Side-chain replacements in a minibinder against an Hpt domain-containing protein

The binder covers a mostly helical surface of an Hpt domain-containing protein from Paraburkholderia fungorum, where hydrophobic side chains lie among polar and charged ones. All structures and outcomes here are computed, and real binding may differ.

Target sequence: MRLDDPRGDVALTTSELRALGNAIHELACGDVDMAHHFMRLLIDTNRTTLTALCDAVHRSSWDQMCSAAHKLAGSMRMLDCTNSLAVLAQFETMARRHQRDHVLAVLPAIIDLVGNLESALYSLLAGTEHTDYPVRSS

Starting binder sequence, 90 residues: MSDYFYFLLEMAAKAILIYMEKARKKNKKKVSKDEIKEKIKEWAFNIAKRMGMSKEEYKLLEDLIDRLGESEDPEDIREIVEDAAKELKK

A model of the two together, with the target as the first chain:
């Protein structure tokens, strides 16, 4: 829920979406088919890990919180998502200190950043699947 | 251990499965295991260089890719990734 931001908590900008696409293209070494599969792997893996994170918070499973946050951080690092890394590091620190109120306070931000990434990845997939030609000219 | 190592290994395993499935669909045309492994190693080297991976971590990744490429079926591949995850968390 957005309380005071007139733009809302926000999908990636056009510039951010382009940067994400470039990062994935570099990961796939220019192989479009591999880039599509990597995007789907990112979506599926991050969704599963976020579910595990939320379950760990519900059960107060501190080690599982740290493990899930660490795995999410790995995917964000491969995509060079610096702001997401800072939030995940903050969460992991709070979980190591067993600070339940603090992890609960930060969890919505993690849910938002994973959801925003997932939406961006779907947008990139839809853009490449929409055209009859590969989008490689110009 | 770098936090991206497990995800990179999962990507390598997925890539191997994709190439194995493509070979199967092309009228069971035999695709060399060495050819698939070489493709994935070239990819892994490029990524390792970009990420600044240590030589020690890269050698481990390379050894795991060799094991993945020698697998006979997708379940072996999943088991290799799961076993590697356990060993690296020690």
């Amino acid at each position: 829920m957005r309380l005071d931001d007139p733009r809302g908590d926000v999908a990636l900008t056009t510039s951010e979406l382009r940067a994400l696409g470039n990062a994935i293209h570099e990961l796939a070494c220019g192989d479009v088919d591999m880039a599509h599969h990597f995007m789907r792997l990112l979506i599926d893996t991050n969704r599963t890990t976020l579910t595990a994170l939320c379950d760990a918070v519900h059960r107060s499973s501190w080690d599982q919180m740290c493990s899930a946050a660490h795995k999410l951080a790995g995917s964000m690092r491969m995509l060079d998502c610096t702001n997401s890394l800072a939030v995940l590091a903050q969460f992991e620190t709070m979980a190591r200190r067993h600070q339940r109120d603090h992890v609960l306070a930060v969890l919505p931000a993690i849910i938002d950043l994973v959801g925003n990434l997932e939406s961006a990845l779907y947008s990139l997939l839809a853009g490449t699947e929409h055209t009859d030609y590969p989008v490689r000219s110009s | 251990m770098s936090d991206y190592f497990y995800f990179l290994l999962e990507m390598a395993a997925k890539a191997i499965l994709i190439y194995m499935e493509k070979a199967r669909k092309k009228n069971k045309k035999k695709v060399s295991k060495d050819e698939i492994k070489e493709k994935i190693k070239e990819w892994a080297f490029n990524i390792a260089k970009r990420m600044g991976m240590s030589k020690e971590e890269y050698k481990l990744l390379e050894d795991l890719i060799d094991r993945l490429g020698e697998s006979e079926d997708p379940e072996d591949i999943r088991e290799i990734v799961e076993d590697a995850a356990k060993e690296l968390k020690k």

The binder's first helix lies across target residues Met34, His37, Phe38, Leu41, Leu42, Thr45 and Met78. Its second helix meets target Glu26, Leu27 and Cys29, and its N-terminal loop lies near target His70, Gly74 and Arg77. Each variant is made from the baseline, the best design so far, and is compared with it. All replacements are in the binder.

1. Predicted binding to the target, given E10L, drops. Glu10, in the binder's first helix, forms a salt bridge with target Lys71, whereas leucine only grazes target Leu41. Binder Trp43 gains packing against target Leu27, but binder Asp3 loses its contacts with target Gly74 and Arg77, including a salt bridge. A likely reading is that leucine gives up a polar interaction and buries too little surface in return. The starting design remains the baseline.

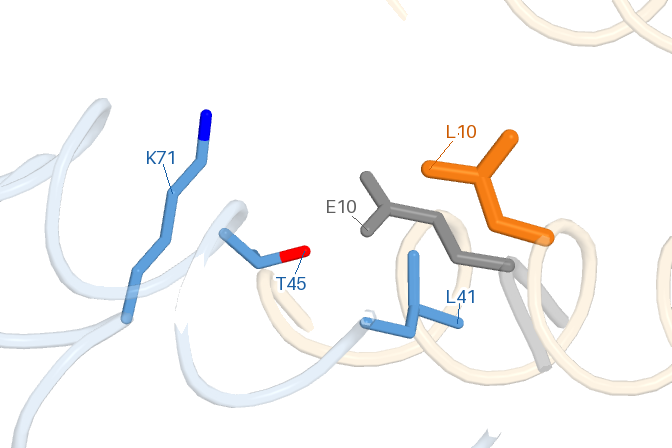
E10L near target Leu41, Thr45 and Lys71, with the old side chain in gray, the new one in orange and the target's residues in blue. Dashes in these pictures mark polar contacts in a single prediction; the text counts only contacts that most of the models share.

2. F7I/R50G on the target: a large impairment is predicted. In the baseline, Phe7 of the first helix rests against target Leu42, Thr45, Ser75 and Met78, and Arg50 of the second helix pairs with target Glu26. The variant has no reliable placement on the target, so its contacts cannot be read. Isoleucine lacks the broad aromatic face, while glycine removes the charge and tends to destabilize helices. Either could be responsible, and neither is kept.

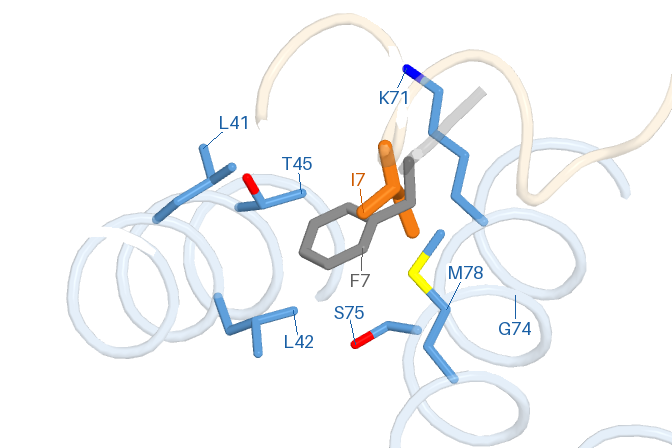
F7I among target Leu41, Leu42, Thr45, Ser75 and Met78.

3. The M11F/K22R/I47V form of the binder is expected to grip the target less tightly. Binder Met11 sits among target Leu27, Phe38, Leu41 and Met78; phenylalanine loses Leu27 and reaches Leu42 and Thr45. Binder Lys22 pairs with target Asp33, but the arginine here lies against target His37 instead. Val47, in the second helix, keeps the isoleucine's contact with target Leu27 and adds Met78.

Binder Trp43 also picks up target Leu27, while binder Asp3 again lets go of target Gly74 and Arg77. The lost salt bridges may outweigh the added packing, though no single replacement can be blamed. The baseline stands.

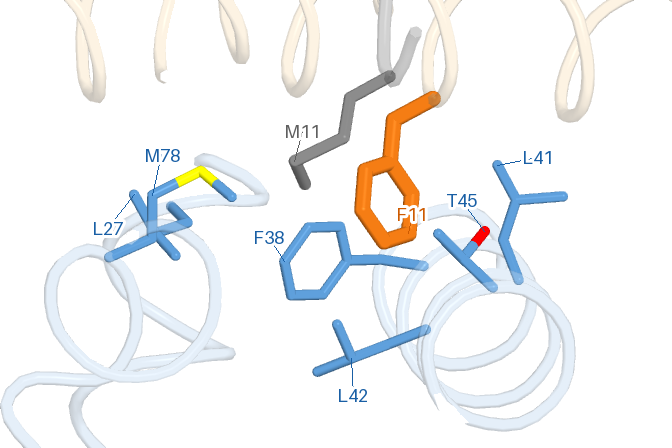
M11F with target Leu27, Phe38, Leu41, Leu42, Thr45 and Met78.

4. Y19L, compared with the baseline, is predicted to reduce affinity for the target sharply. Tyr19, in the binder's first helix, packs against target Met34, and with leucine there no dependable complex emerges. Methionine sulfur interacts well with aromatic rings, so the size and flat face of tyrosine may matter more than hydrophobicity alone. Tyr19 stays.

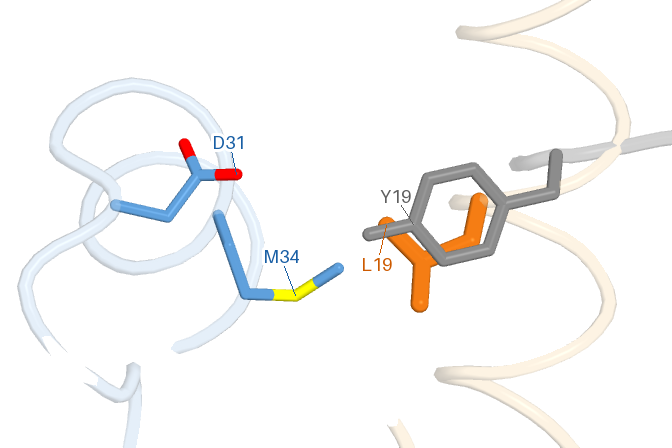
Y19L beside target Asp31 and Met34.

5. Entry for F7L/E10F/M51A; relative to the baseline, predicted binding deteriorates severely. The replacements remove the binder's Phe7 ring, the Glu10 charge that pairs with target Lys71, and the long Met51 side chain that lies against target Arg77 and Met78. The variant's position on the target is too uncertain to interpret. Both variants so far that lack Phe7 fare badly, which suggests a need for the ring, but both carry other changes. None of these replacements goes forward.

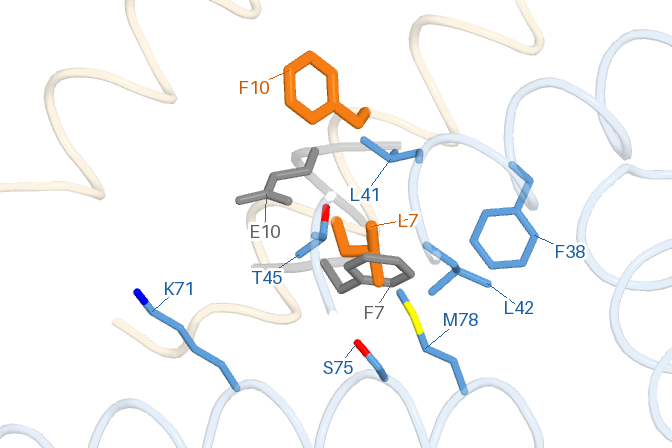
F7L and E10F near target Phe38, Leu41, Leu42, Thr45, Lys71 and Met78.

6. Modelled binding to the target, given N46H/K86E, rises. Residue 46, in the binder's second helix, packs against target Cys29 as either asparagine or histidine. Residue 86, in the fourth helix, has no lasting contact with the target in either form. The contacts do not explain the gain, and the credit cannot be divided between the replacements. This variant becomes the baseline.

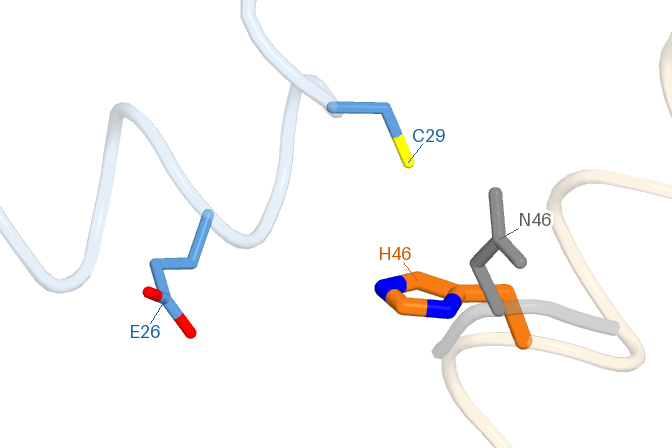
N46H next to target Glu26 and Cys29.

7. L88F on the target: probably a wash, by prediction. Neither leucine nor phenylalanine at this fourth-helix position makes steady contact with the target. Binder Glu10 picks up packing against target Leu41, with no evident benefit. The baseline keeps Leu88.

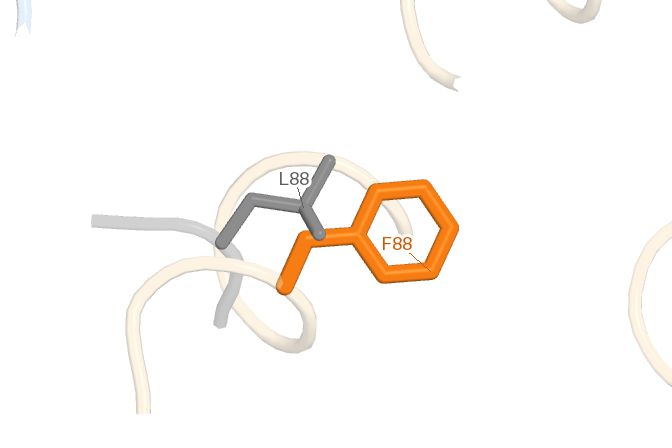
L88F, with no target residue near enough to be drawn.

8. The K22E form of the binder is predicted to grip the target far less tightly. Binder Lys22 forms a salt bridge with target Asp33, whereas glutamate merely brushes target His37. The reversal probably turns attraction into repulsion near target Asp31 and Asp33.

Other contacts rearrange. Binder Lys39 pairs with target Asp31, binder Trp43 meets target Met34, and binder His46 hydrogen-bonds to the backbone of target Glu26. Binder Asp3 loses target Ala73, and binder Ile18 loses target Met34. The new contacts evidently do not compensate, and the replacement is dropped.

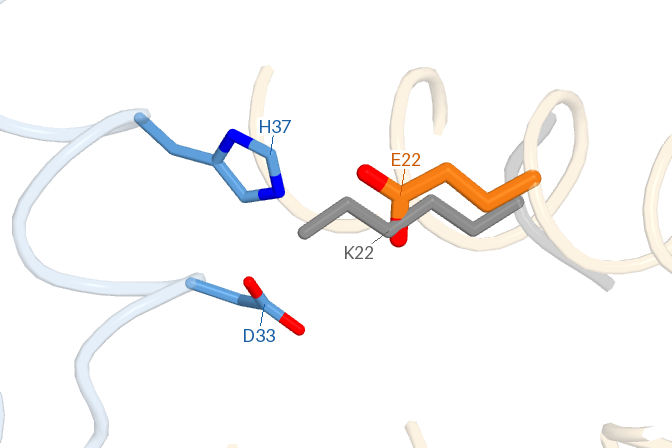
K22E near target Asp33 and His37, with the old binder laid onto the new pose.

9. E10K/I18L/I40V, compared with the baseline, is predicted to enhance affinity for the target. In this baseline, binder Glu10 hydrogen-bonds to target Thr45; lysine instead packs against Leu41 and Thr45. Binder Leu18 touches target Met34 and His37 just as isoleucine does, and residue 40 in the second helix has no steady target contact before or after.

Lysine may suit position 10 because it offers a long aliphatic stem for packing while keeping a polar tip, which the leucine of variant 1 lacks. Leucine at 18 may help by favoring the helix more than isoleucine does. Neither effect is isolated, and all three replacements enter the baseline.

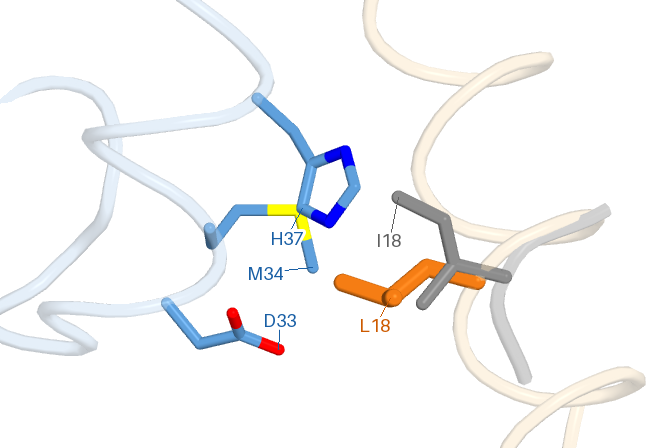
I18L alongside target Asp33, Met34 and His37.

10. Entry for D3L/L8Q/K14H; relative to the baseline, computed binding deteriorates greatly. Asp3, in the binder's N-terminal loop, touches target His70, Ala73 and Gly74 and forms a salt bridge with Arg77; leucine retains only His70. In the first helix, Gln8 gives up the leucine's contact with target Met78. His14 keeps the lysine's packing on target His37, adds a hydrogen bond to it and reaches target Leu41.

Binder Tyr4 loses target Met78 but hydrogen-bonds to Arg77, and binder Met11 loses target Leu42. Binder Phe7 gains packing on target Met78, and binder Arg50 bonds to that residue's backbone. The lost charge pair and the loss of leucine beside Met78 plausibly cost more than these additions return. The baseline is unchanged.

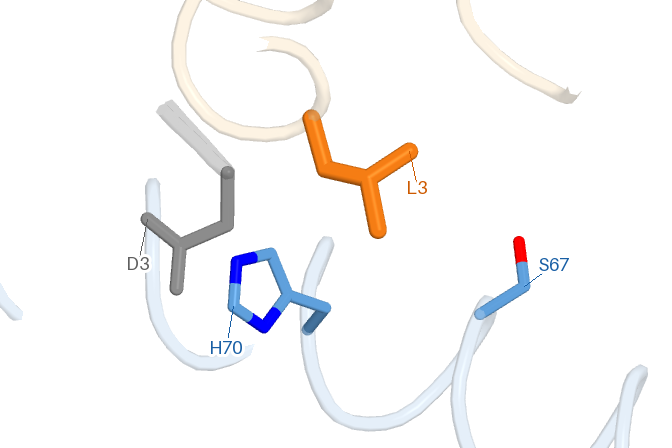
D3L near target Ser67 and His70, with the old binder laid onto the new pose.

11. Expected binding to the target, given M11A/I47T, drops steeply. Binder Met11 fills the space among target Phe38, Leu41, Leu42 and Met78, and binder Ile47 covers target Leu27. The variant finds no trustworthy binding position. Alanine probably leaves a cavity, and threonine would put a hydroxyl against a nonpolar side chain, though their separate costs are unknown. Both are discarded.

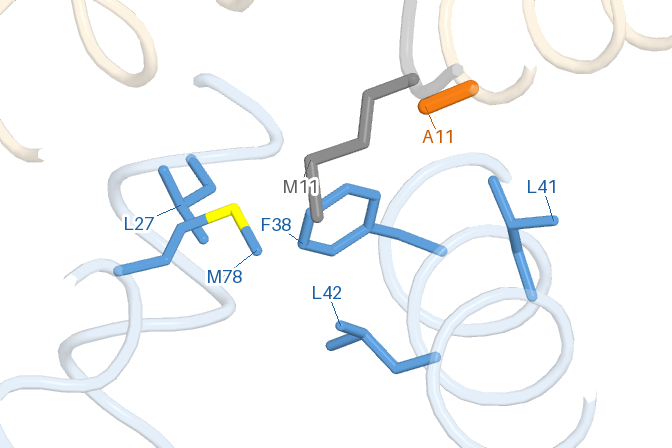
M11A amid target Leu27, Phe38, Leu41, Leu42 and Met78.

12. Y19H on the target: a major impairment is predicted. Histidine does not sustain the contact that binder Tyr19 makes with target Met34, and the binder shifts on the target. Binder Phe7 gains target Leu41, while binder Asp3 loses target Gly74 and its salt bridge with Arg77. Together with variant 4, this suggests that the position needs a large aromatic side chain, since neither leucine nor a smaller, more polar ring will serve. Tyr19 is retained.

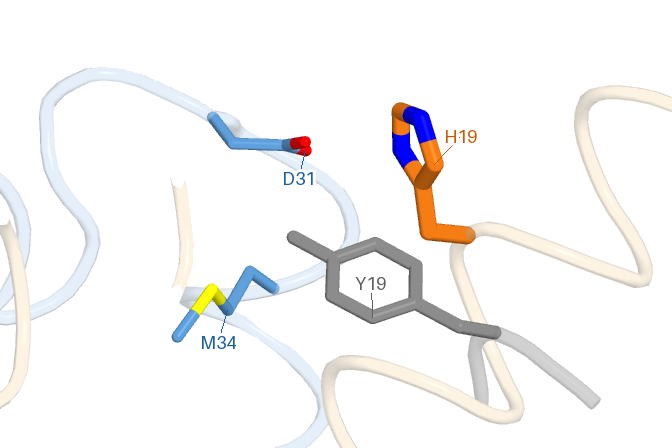
Y19H close to target Asp31 and Met34.

13. The L18F/Y19L/R50Q form of the binder is modelled as gripping the target much less tightly. The replacements enlarge binder Leu18 beside target Met34 and His37, remove the Tyr19 ring, and take away the charge that pairs binder Arg50 with target Glu26. No credible arrangement of the complex results. Y19L alone does similar harm in variant 4, so little can be inferred about the other two. The baseline holds.

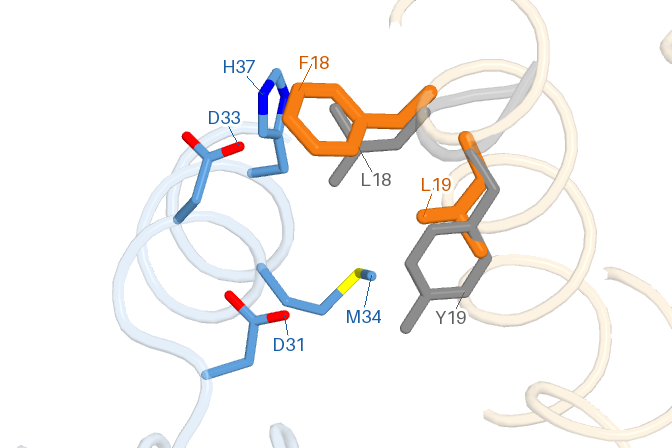
L18F and Y19L near target Asp31, Asp33, Met34 and His37, with the variant laid onto the earlier design's pose.

14. K22R, compared with the baseline, is predicted to enhance affinity for the target. Binder Lys22 pairs with target Asp33 alone, while arginine forms salt bridges with both Asp31 and Asp33. Binder Leu18 also gains packing against target Asp33. The broad guanidinium group seems well suited to spanning the neighboring carboxylates. In variant 3 the same arginine, accompanied by other replacements, makes neither bridge, so its benefit appears to depend on the surrounding design. K22R joins the baseline.

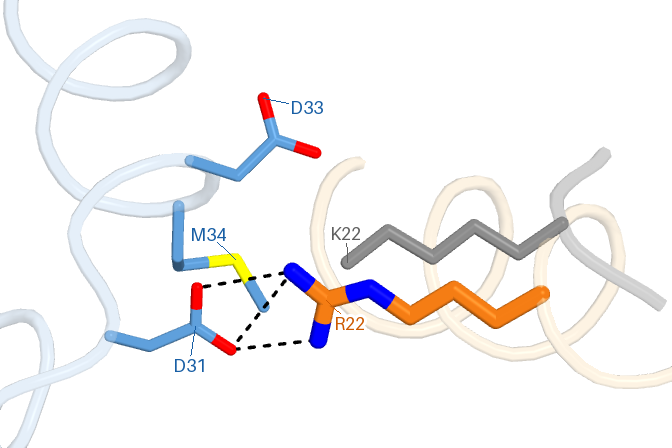
K22R with target Asp31, Asp33 and Met34.

15. Entry for A15L/S32A; relative to the baseline, predicted binding deteriorates markedly. Ala15, in the binder's first helix, sits against target Met34, while Ser32 lies in a binder loop without steady target contact. The variant cannot be placed on the target with confidence. Leucine may be too bulky for the space alanine occupies, although an effect of losing the loop serine cannot be excluded. Neither replacement is adopted.

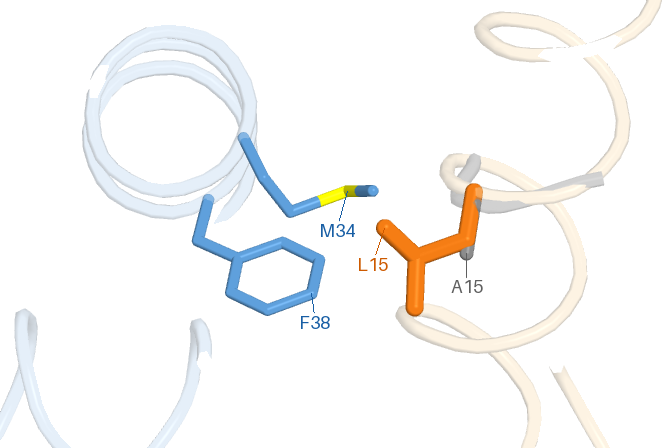
A15L near target Met34 and Phe38, with the variant laid onto the earlier design's pose.

16. Computed binding to the target, given L88F on the current baseline, stays about level. As in variant 7, neither side chain at this fourth-helix position engages the target steadily. Leu88 stays.

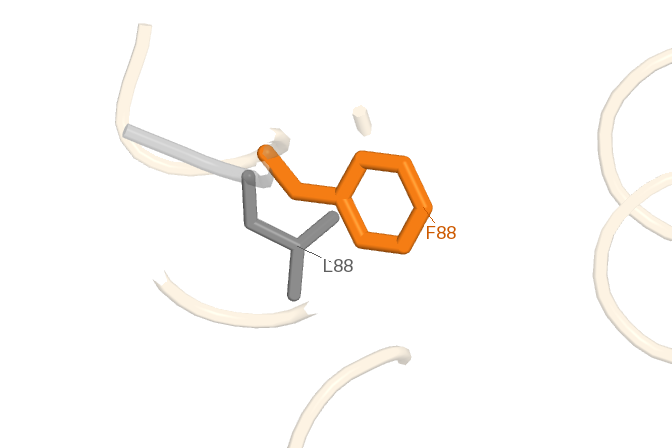
L88F, with no target residue within drawing range.

The best design overall is variant 14, which carries E10K/I18L/K22R/I40V/N46H/K86E. It is predicted to bind far better than the starting design, and its interface is modelled with confidence.

Final binder sequence: MSDYFYFLLKMAAKAILLYMERARKKNKKKVSKDEIKEKVKEWAFHIAKRMGMSKEEYKLLEDLIDRLGESEDPEDIREIVEDAAEELKK

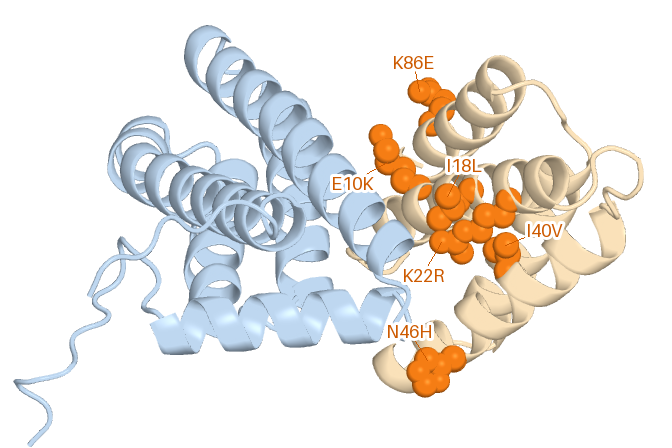
The whole final complex, with the target in pale blue, the binder in pale orange and the side chains that differ from the start as orange spheres.

Against this target, the predictions favor a well-filled hydrophobic center with matched charges around it. The center is carried by binder Phe7 against target Leu42, Thr45 and Ser75, and by binder Met11 against target Phe38, Leu42 and Met78. Binder Tyr4 and Leu8 also cover target Met78, and binder Trp43 and Ile47 meet target Phe38 and Leu27. Variants that shrink these side chains or make them polar fare poorly wherever tried, though always with several replacements at once.

The clearest single-position preferences are tyrosine at binder position 19, against target Met34, and a positive charge at 22, preferably arginine, facing target Asp31 and Asp33. More tentatively, the predictions favor a small side chain at binder position 15, leucine at 18 and a long side chain with a polar tip at 10. They also favor keeping binder Asp3 opposite target Arg77 and binder Arg50 opposite target Glu26. They argue against an acid at 22, leucine or histidine at 19, and leucine at 10, and they show no gain from enlarging residue 88, away from the interface.